Antibody substitutions against a DinB-like domain-containing protein

The target is a DinB-like domain-containing protein from Bacteria, and the binder is an antibody Fv made of a heavy-chain and a light-chain variable domain.

Target sequence: MALADVSTDLAFWRPSPERHNIAEIALHHAYFVRSVRGRLSGAGAGAPLEPFVLEGDEWFPVSDESRLTWHRIRDVVDTEQRRLAAVVVDAGADRAEAFDLVLGITCHAVYHAGQVQLIKRLRS

Starting design, heavy chain and light chain: VH: QVQLVESGGGVVQPGRSLRLSCAASGFTFSDYSMHWVRQAPGKGLEWVAIISKAGEWKYYADSVKGRFTISRDNSKNTLHLQMNSLRAEDTAIYYCAREIYYRYRGLSISAMDVWGQGTTVTVSS VL: QSVLTQPPSVSEAPRQRVTISCSGSSSNIGLLDVNWYQQFPGKAPKLLIYYDSFRPSGVSDRFSGSKSGTSASLAISGLQSEDEAYYYCAAKDWMTYSWVFGGGTKLTVL

Modelled complex:
């Protein structure tokens, strides 16, 4: 996800009061990736997932760094993406279900990367 | 007990407006995201809109974007749907529904677990 | 217009088993869980299955759900006349952040 060139000021900027900022989109994506990992690992038998960095469901309101710093949010994204990759590798991934999963995750990441680029354009 | 009751339906002409209400009781309304779902005569269910617990964000079906507004008043335990520029294809029974999150193995799993009985909106000339 | 595809109707004799299919895409069923709703004529929908296969309290174990890839299935065993209803699959769509439904399947018990 194209977060490396996003400043803290841009990360928390909203196009309008009813729109998500980049930080919220990043957390949502990390939570989504975590949820996919949970479906793969614990489809009835595995260990419960560790708590997410914030309490809540799917979307996590953040308007500034008081809940989490932008650096920390980027770390959470990277961590969750690496954790999912490890689970996919361990699954031995030759099934049609693994392909559909990887395709869906890729599409989700591309979709949210598009949202981030749009917000960058709206600010600039 | 846990109950949702819709009101405000009626017969209106195309281009007019109507405001639906949904009264919630028997639970802490502000703990739940809320939905509107509609069903045209003889047709299936169509999701219309969602509002988050404190109203922080809202999402709409493409068919109603720009015409409908979902809102809530947590102090009065009410959900609303303002419907402007009504069209014949908006004719339906409108249900409000509560979204619950089940916890399972660290996952949050959502469903619409409580529905009202619906209020009928008819748009015709 | 339904995002998820269901057969318009299914029928089977009492005490037999019937399955209702639901087909979606990677933006909904492929990555997210499937719910099923039961709706009797003139009544509101009722949650029947969540998280692909879990039953809420009070739902008979004659109802079972499963999911594979971008498709899901509801099975009803020991069919009874009171099972005659419409059945809708539903899933969140991560692209639109919305719920999407199947067109509904009318179950007739012969």

Residues are numbered sequentially along each chain as shown. The structures and the outcomes described here are all computed by a structural model; they are plausible predictions, and none has been checked by experiment.

The first mutant combines heavy-chain W57N with light-chain L31Y. It ranks far lower than the starting design, which stays the best design so far. In that design, heavy-chain W57 in CDR-H2 lies against target H20, W59 and P61, while light-chain L31 in CDR-L1 rests on target G104 and I105. The model finds no clear binding arrangement for the mutant, so its new contacts can't be read. Asparagine is smaller and more polar than tryptophan, which may cost apolar contact, but the two substitutions can't be separated.

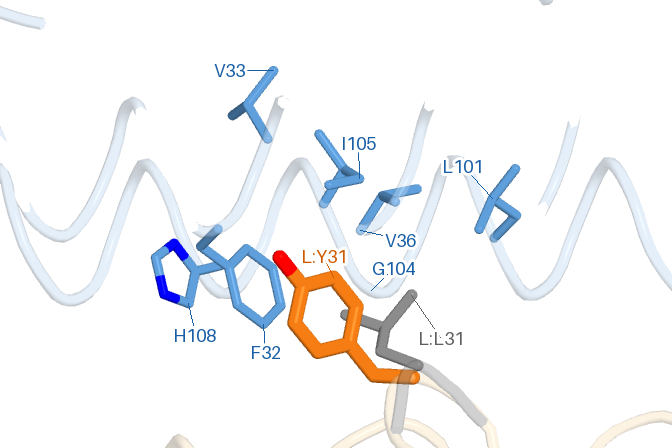
Light-chain L31Y laid onto the earlier design's pose, with the old side chain gray, the new one orange and target residues including G104, I105 and H108 blue. Here and below, any dashes link polar atoms that lie close in one sampled model; a bond that most other predictions lack is treated as absent in the text.

Next come heavy-chain Y59L and R105Y together. This mutant is predicted to weaken binding severely, and neither substitution is kept. Y59, in CDR-H2, hydrogen-bonds to target H20. R105, in CDR-H3, uses its side chain to bond to the backbone of target G46, lies against P48, and pairs backbone to backbone with L49. Again no reliable pose emerges. Leucine can't form a side-chain hydrogen bond and tyrosine lacks arginine's charge, so either change could plausibly hurt.

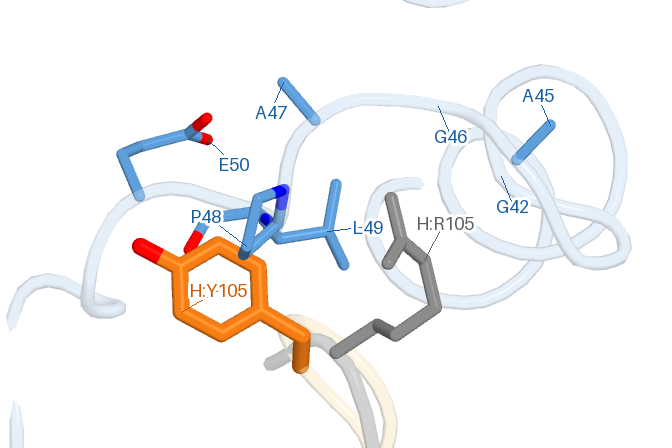
Heavy-chain R105Y laid onto the earlier design's pose, near target G46, P48 and L49.

Heavy-chain R105Y returns, now with light-chain M95Q. The mutant ranks far lower, and the best design so far is unchanged. Light-chain M95, in CDR-L3, hydrogen-bonds through its own backbone to target Y111 and also rests its side chain on that ring. The model can't place this mutant with any certainty. Glutamine is more polar than methionine and may suit the aromatic ring less well, though R105Y could equally be responsible.

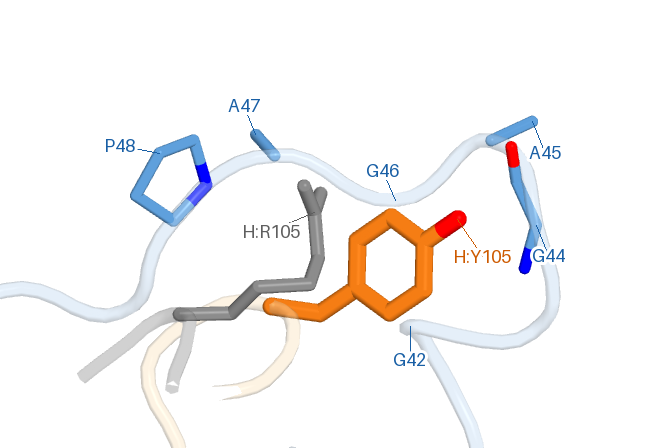
Heavy-chain R105Y beside target G46, A47 and P48.

Heavy-chain Y32D and light-chain K92R are tried together, and the mutant ranks level with the best design so far, which is retained. Heavy-chain position 32, in CDR-H1, has no lasting contact with the target before or after. Light-chain R92, in CDR-L3, keeps the salt bridge that K92 makes with target E58, as expected when one positive side chain replaces another. Elsewhere, heavy-chain K53 loses its salt bridge with target D57, without a visible penalty in the ranking.

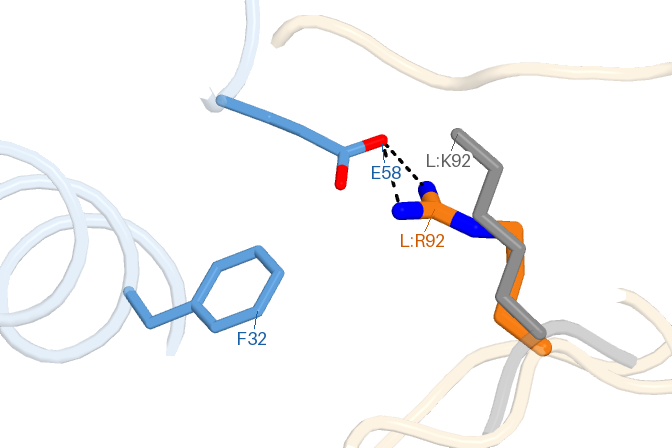
Light-chain K92R facing target E58 and F32.

The next mutant carries heavy-chain Y59F and light-chain L32N. It is predicted to weaken binding, and is set aside. F59 still touches target H20 but no longer hydrogen-bonds to it, since phenylalanine lacks tyrosine's hydroxyl. Light-chain L32, in CDR-L1, sits against target F32; N32 keeps only a marginal contact there. Both losses are consistent with the lower rank, and the trial doesn't divide the blame.

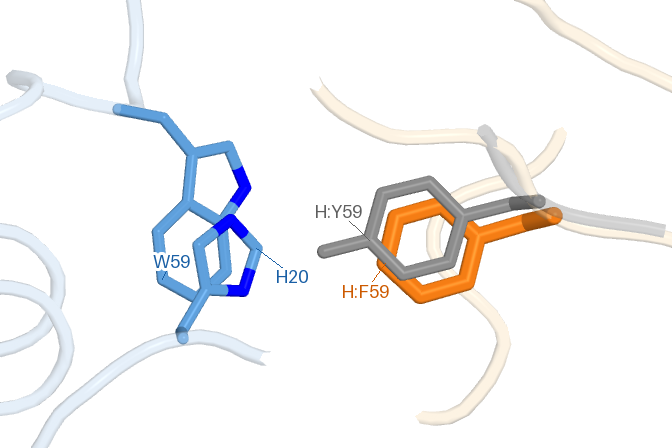
Heavy-chain Y59F beside target H20 and W59.

Heavy-chain S108V is paired with light-chain D52G. The mutant ranks lower, so the best design so far stands. In CDR-H3, S108 hydrogen-bonds to target Y31; V108 bonds to Y31 through its backbone and also touches Y31 and D57. In CDR-L2, D52 forms a salt bridge with target R39, and G52 makes no lasting contact. Light-chain Y97 gains a contact with target H28. The missing charge pair is a likely contributor, because glycine has no side chain to replace it.

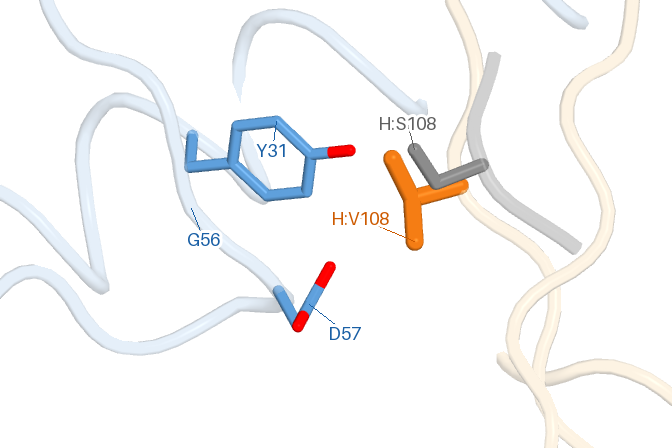
Heavy-chain S108V near target Y31 and D57.

Heavy-chain Y59F appears again, this time with heavy-chain R103Y. This mutant, too, is predicted to weaken binding and isn't carried forward. F59 again trades the hydrogen bond to target H20 for simple contact. In CDR-H3, R103 has a salt bridge with target D57, whereas Y103 has only a hydrogen bond to it. Heavy-chain Y101 also loses its hydrogen bond to target E58. Swapping a charged partner for a neutral one beside an acidic residue may explain part of the drop.

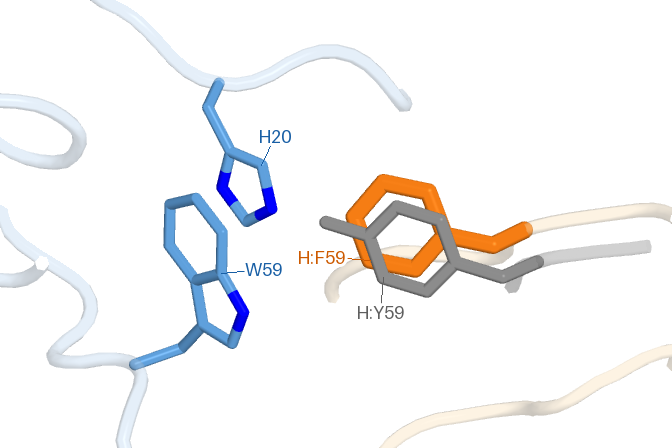
Heavy-chain Y59F beside target H20 and W59.

Heavy-chain Y59L is now combined with light-chain Y51H. The mutant ranks far lower, leaving the best design so far in place. Light-chain Y51, in CDR-L2, lies against target R39, and heavy-chain Y59 holds its bond to H20. No trustworthy arrangement is predicted for the pair, so the fate of both contacts is unknown. Leucine's inability to replace the hydrogen bond is one possible reason.

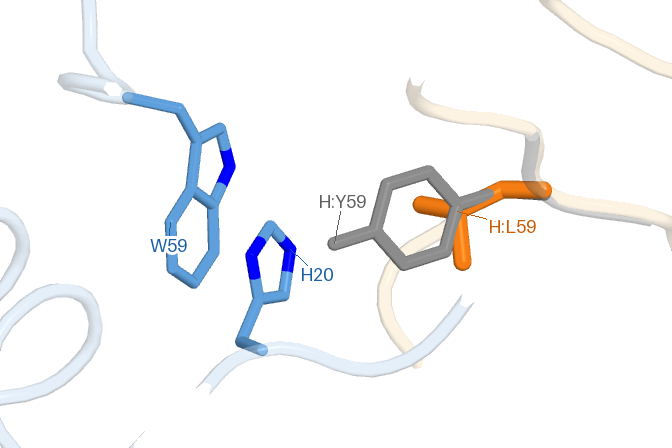
Heavy-chain Y59L laid onto the earlier design's pose, with target H20 and W59.

Heavy-chain R105K and light-chain L32F form the next mutant. It is predicted to weaken binding severely and is dropped. Lysine keeps the positive charge at 105, and phenylalanine keeps an apolar side chain opposite target F32, so both look conservative. Yet the model settles on no defined pose, and the contacts of the parent design don't explain why.

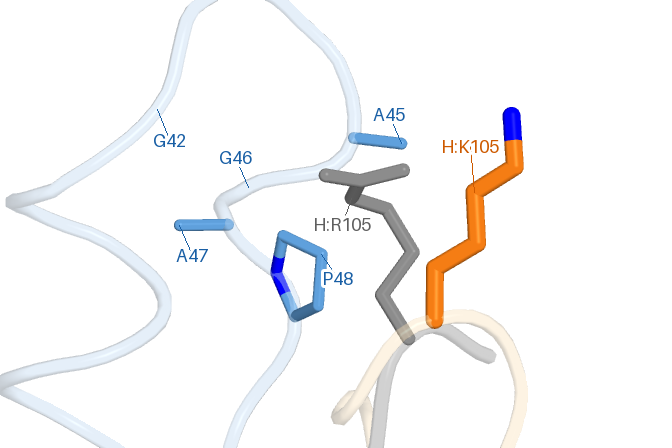
Heavy-chain R105K near target G46, A47 and P48.

Two light-chain substitutions follow, L31E and M95I. The mutant ranks far lower, and neither is adopted. L31 touches target G104 and I105, and M95 touches Y111. The pose is too uncertain to show what replaces these contacts. Placing a negative charge where leucine met an apolar isoleucine is a plausible problem; M95I, which stays apolar, is harder to judge.

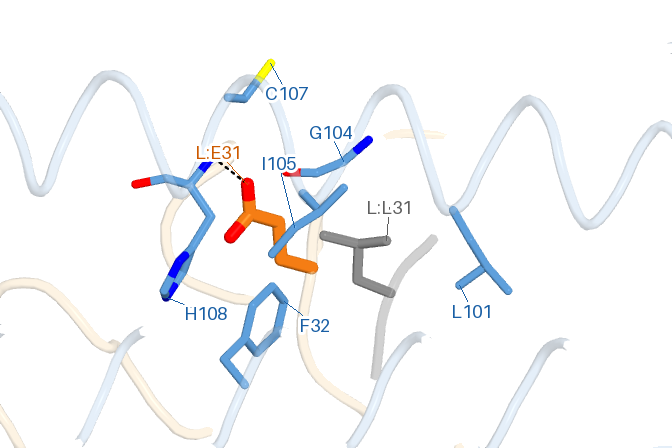
Light-chain L31E near target G104, I105 and H108.

Heavy-chain Y59L and R105E are then made together. Predicted binding is much weaker, and the best design so far remains the same. Here R105's positive charge is reversed, while leucine again removes the hydrogen-bonding group at 59. Once more the model gives no dependable pose. Both changes remove polar features that the parent uses, but their shares can't be told apart.

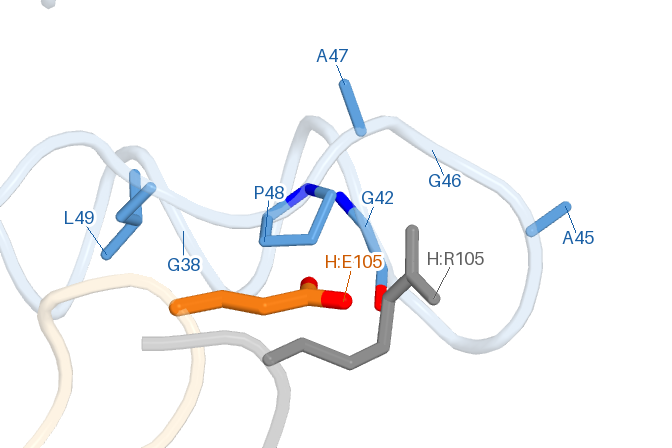
Heavy-chain R105E laid onto the earlier design's pose, near target G46, P48 and L49.

Heavy-chain Y32H and light-chain Y97E come next. This mutant ranks higher and becomes the best design so far, so both substitutions are carried forward. H32 has no lasting target contact, just like Y32. In CDR-L3, Y97 rests on target W59; E97 keeps that contact and adds a hydrogen bond to W59, although it also brings a negative charge close to target E58. The added bond may outweigh that repulsion. The contacts point towards Y97E, but Y32H isn't tested alone.

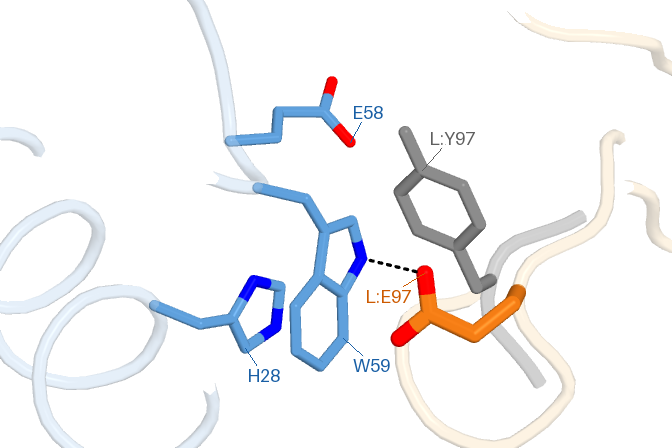
Light-chain Y97E beside target W59, E58 and H28.

From this new parent, heavy-chain Y101N is joined with light-chain K92V. The mutant ranks far lower and is rejected. Heavy-chain Y101 lies against target D57 and hydrogen-bonds to E58, while light-chain K92 touches E58 and forms a salt bridge with it. The model offers no clear pose. Valine can't form a salt bridge, so losing the charge is a reasonable suspect, alongside the loss of the tyrosine ring.

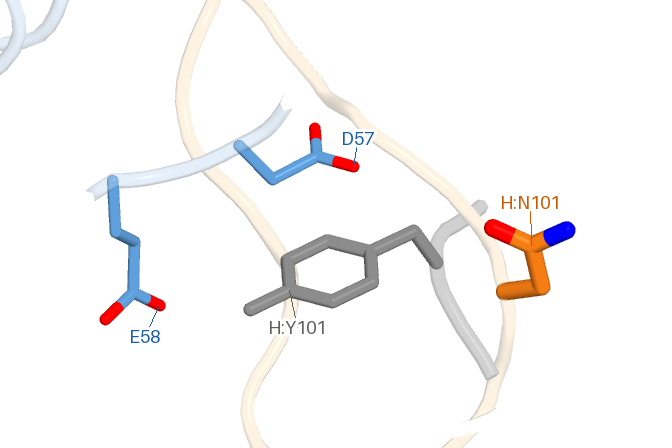
Heavy-chain Y101N laid onto the earlier design's pose, with target D57 and E58.

Heavy-chain E99R and S108T, both in CDR-H3, are the next pair. The mutant is predicted to strengthen binding; it becomes the best design so far, with both substitutions retained. E99 sits close to target E58, like charge near like charge, whereas R99 forms salt bridges with both D57 and E58. S108, which hydrogen-bonds to D57 in this parent, gives way to T108, which only grazes Y31. Heavy-chain S33 gains a hydrogen bond to D57, and K53 and W57 now touch D57, while Y101 loses its bond to E58 and R103 its salt bridge with D57. Replacing repulsion with attraction is the likeliest reason for the gain, though the pair is tested only together.

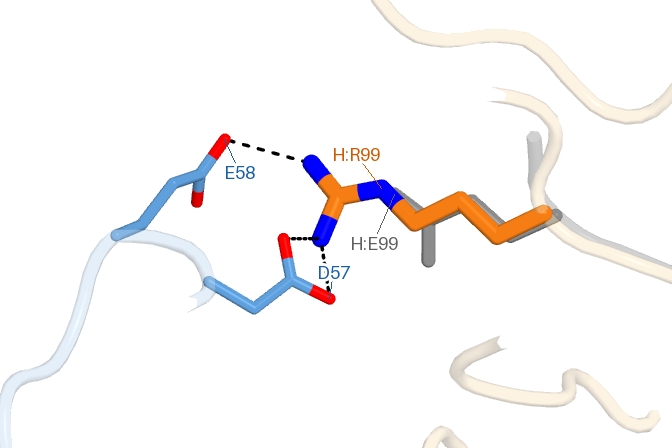
Heavy-chain E99R facing target D57 and E58.

Heavy-chain Y59W and light-chain E97I are introduced into that design. The mutant ranks far lower, and the parent is kept. Y59 now touches target W59 as well as hydrogen-bonding to H20, and E97 both touches and hydrogen-bonds to W59. No well-defined pose is found. Isoleucine can't make E97's side-chain hydrogen bond, which may matter, but the larger ring at 59 could also be at fault.

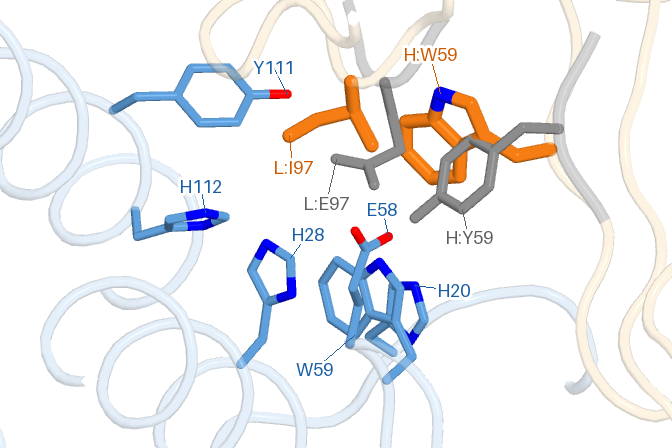
Light-chain E97I and heavy-chain Y59W around target W59, H20 and E58.

Two light-chain substitutions, Y51G and W94E, are combined. Predicted binding is much weaker, so neither is kept. G51 loses contact with target R39. In CDR-L3, W94 covers target C107, H108 and Y111; E94 instead touches F32 and H108 and hydrogen-bonds to H108. On the heavy chain, K53 gains a salt bridge with D57, K58 gains one with E18, and W57 touches H20, but S33 loses its bond to D57 and E56 its contact with P61. The new polar contacts apparently don't make up for the lost aromatic surface.

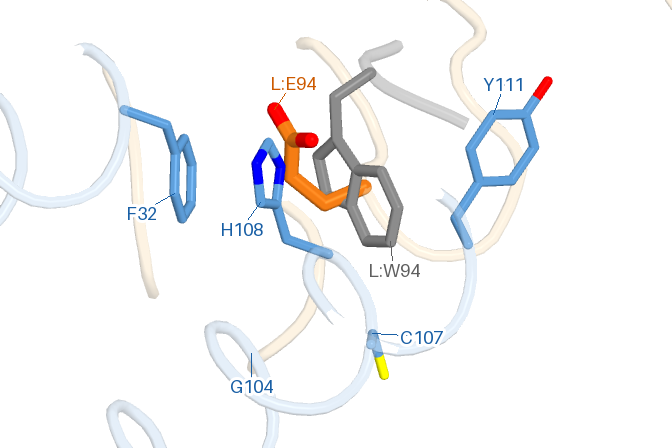
Light-chain W94E near target C107, H108 and Y111.

Heavy-chain K53E is paired with light-chain L31F. The mutant ranks lower, and the best design so far is unchanged. K53 touches target D57, whereas E53 sets a negative charge beside it. F31 keeps L31's contacts with target G104, I105 and H108 and adds F32 and V36. Heavy-chain S33 and Y101 lose their hydrogen bonds to D57, and W57 loses its contact there. Since the light-chain contacts grow, repulsion around D57 is the more likely cause.

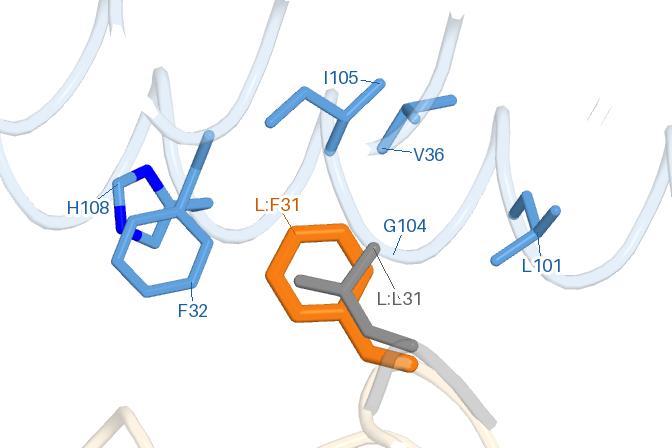
Light-chain L31F among target F32, V36, G104, I105 and H108.

The overall best is the mutant carrying heavy-chain Y32H, E99R and S108T with light-chain Y97E. It ranks far higher than the starting design, and its predicted interface is well defined.

Final design, heavy chain and light chain: VH: QVQLVESGGGVVQPGRSLRLSCAASGFTFSDHSMHWVRQAPGKGLEWVAIISKAGEWKYYADSVKGRFTISRDNSKNTLHLQMNSLRAEDTAIYYCARRIYYRYRGLTISAMDVWGQGTTVTVSS VL: QSVLTQPPSVSEAPRQRVTISCSGSSSNIGLLDVNWYQQFPGKAPKLLIYYDSFRPSGVSDRFSGSKSGTSASLAISGLQSEDEAYYYCAAKDWMTESWVFGGGTKLTVL

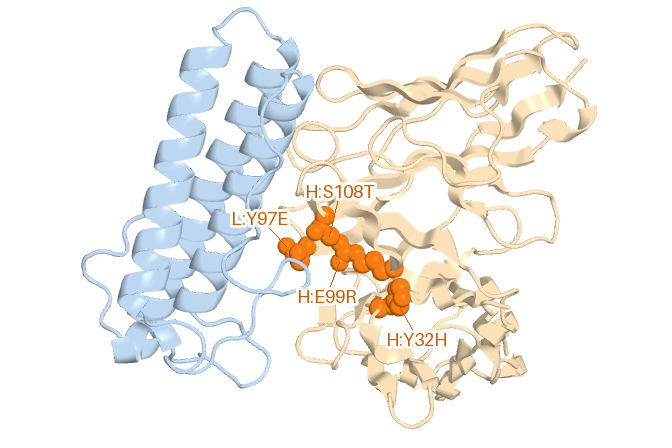
The whole final complex, with the target pale blue, the binder pale orange and the side chains that differ from the start as orange spheres.

For this target, the predictions favor positive charge facing the acidic pair D57 and E58. Heavy-chain R99 and light-chain K92 fill that role, and arginine serves about as well as lysine at light-chain 92. Acidic residues at heavy-chain 53 or 99 look unfavorable. Negative charge isn't excluded everywhere nearby: light-chain E97 appears useful through its bond to target W59. On the other side, light-chain D52 is worth keeping as a partner for target R39.

Heavy-chain Y59 is best left as tyrosine, which offers both a ring and a hydrogen bond; leucine, phenylalanine and tryptophan all appear in lower-ranking mutants. Heavy-chain R105 also looks hard to replace, since tyrosine, lysine and glutamate all accompany severe losses, suggesting that charge alone isn't enough. Every one of those mutants carries a second substitution, so these lessons remain tentative.

Light-chain L31, L32, W94 and M95 supply apolar and aromatic contact along target F32, G104, I105, C107, H108 and Y111. Polar or charged replacements there are best avoided, although even apolar swaps haven't helped in the combinations tried. Heavy-chain position 32 makes no lasting contact and seems tolerant, so it is a poor place to look for new binding contacts.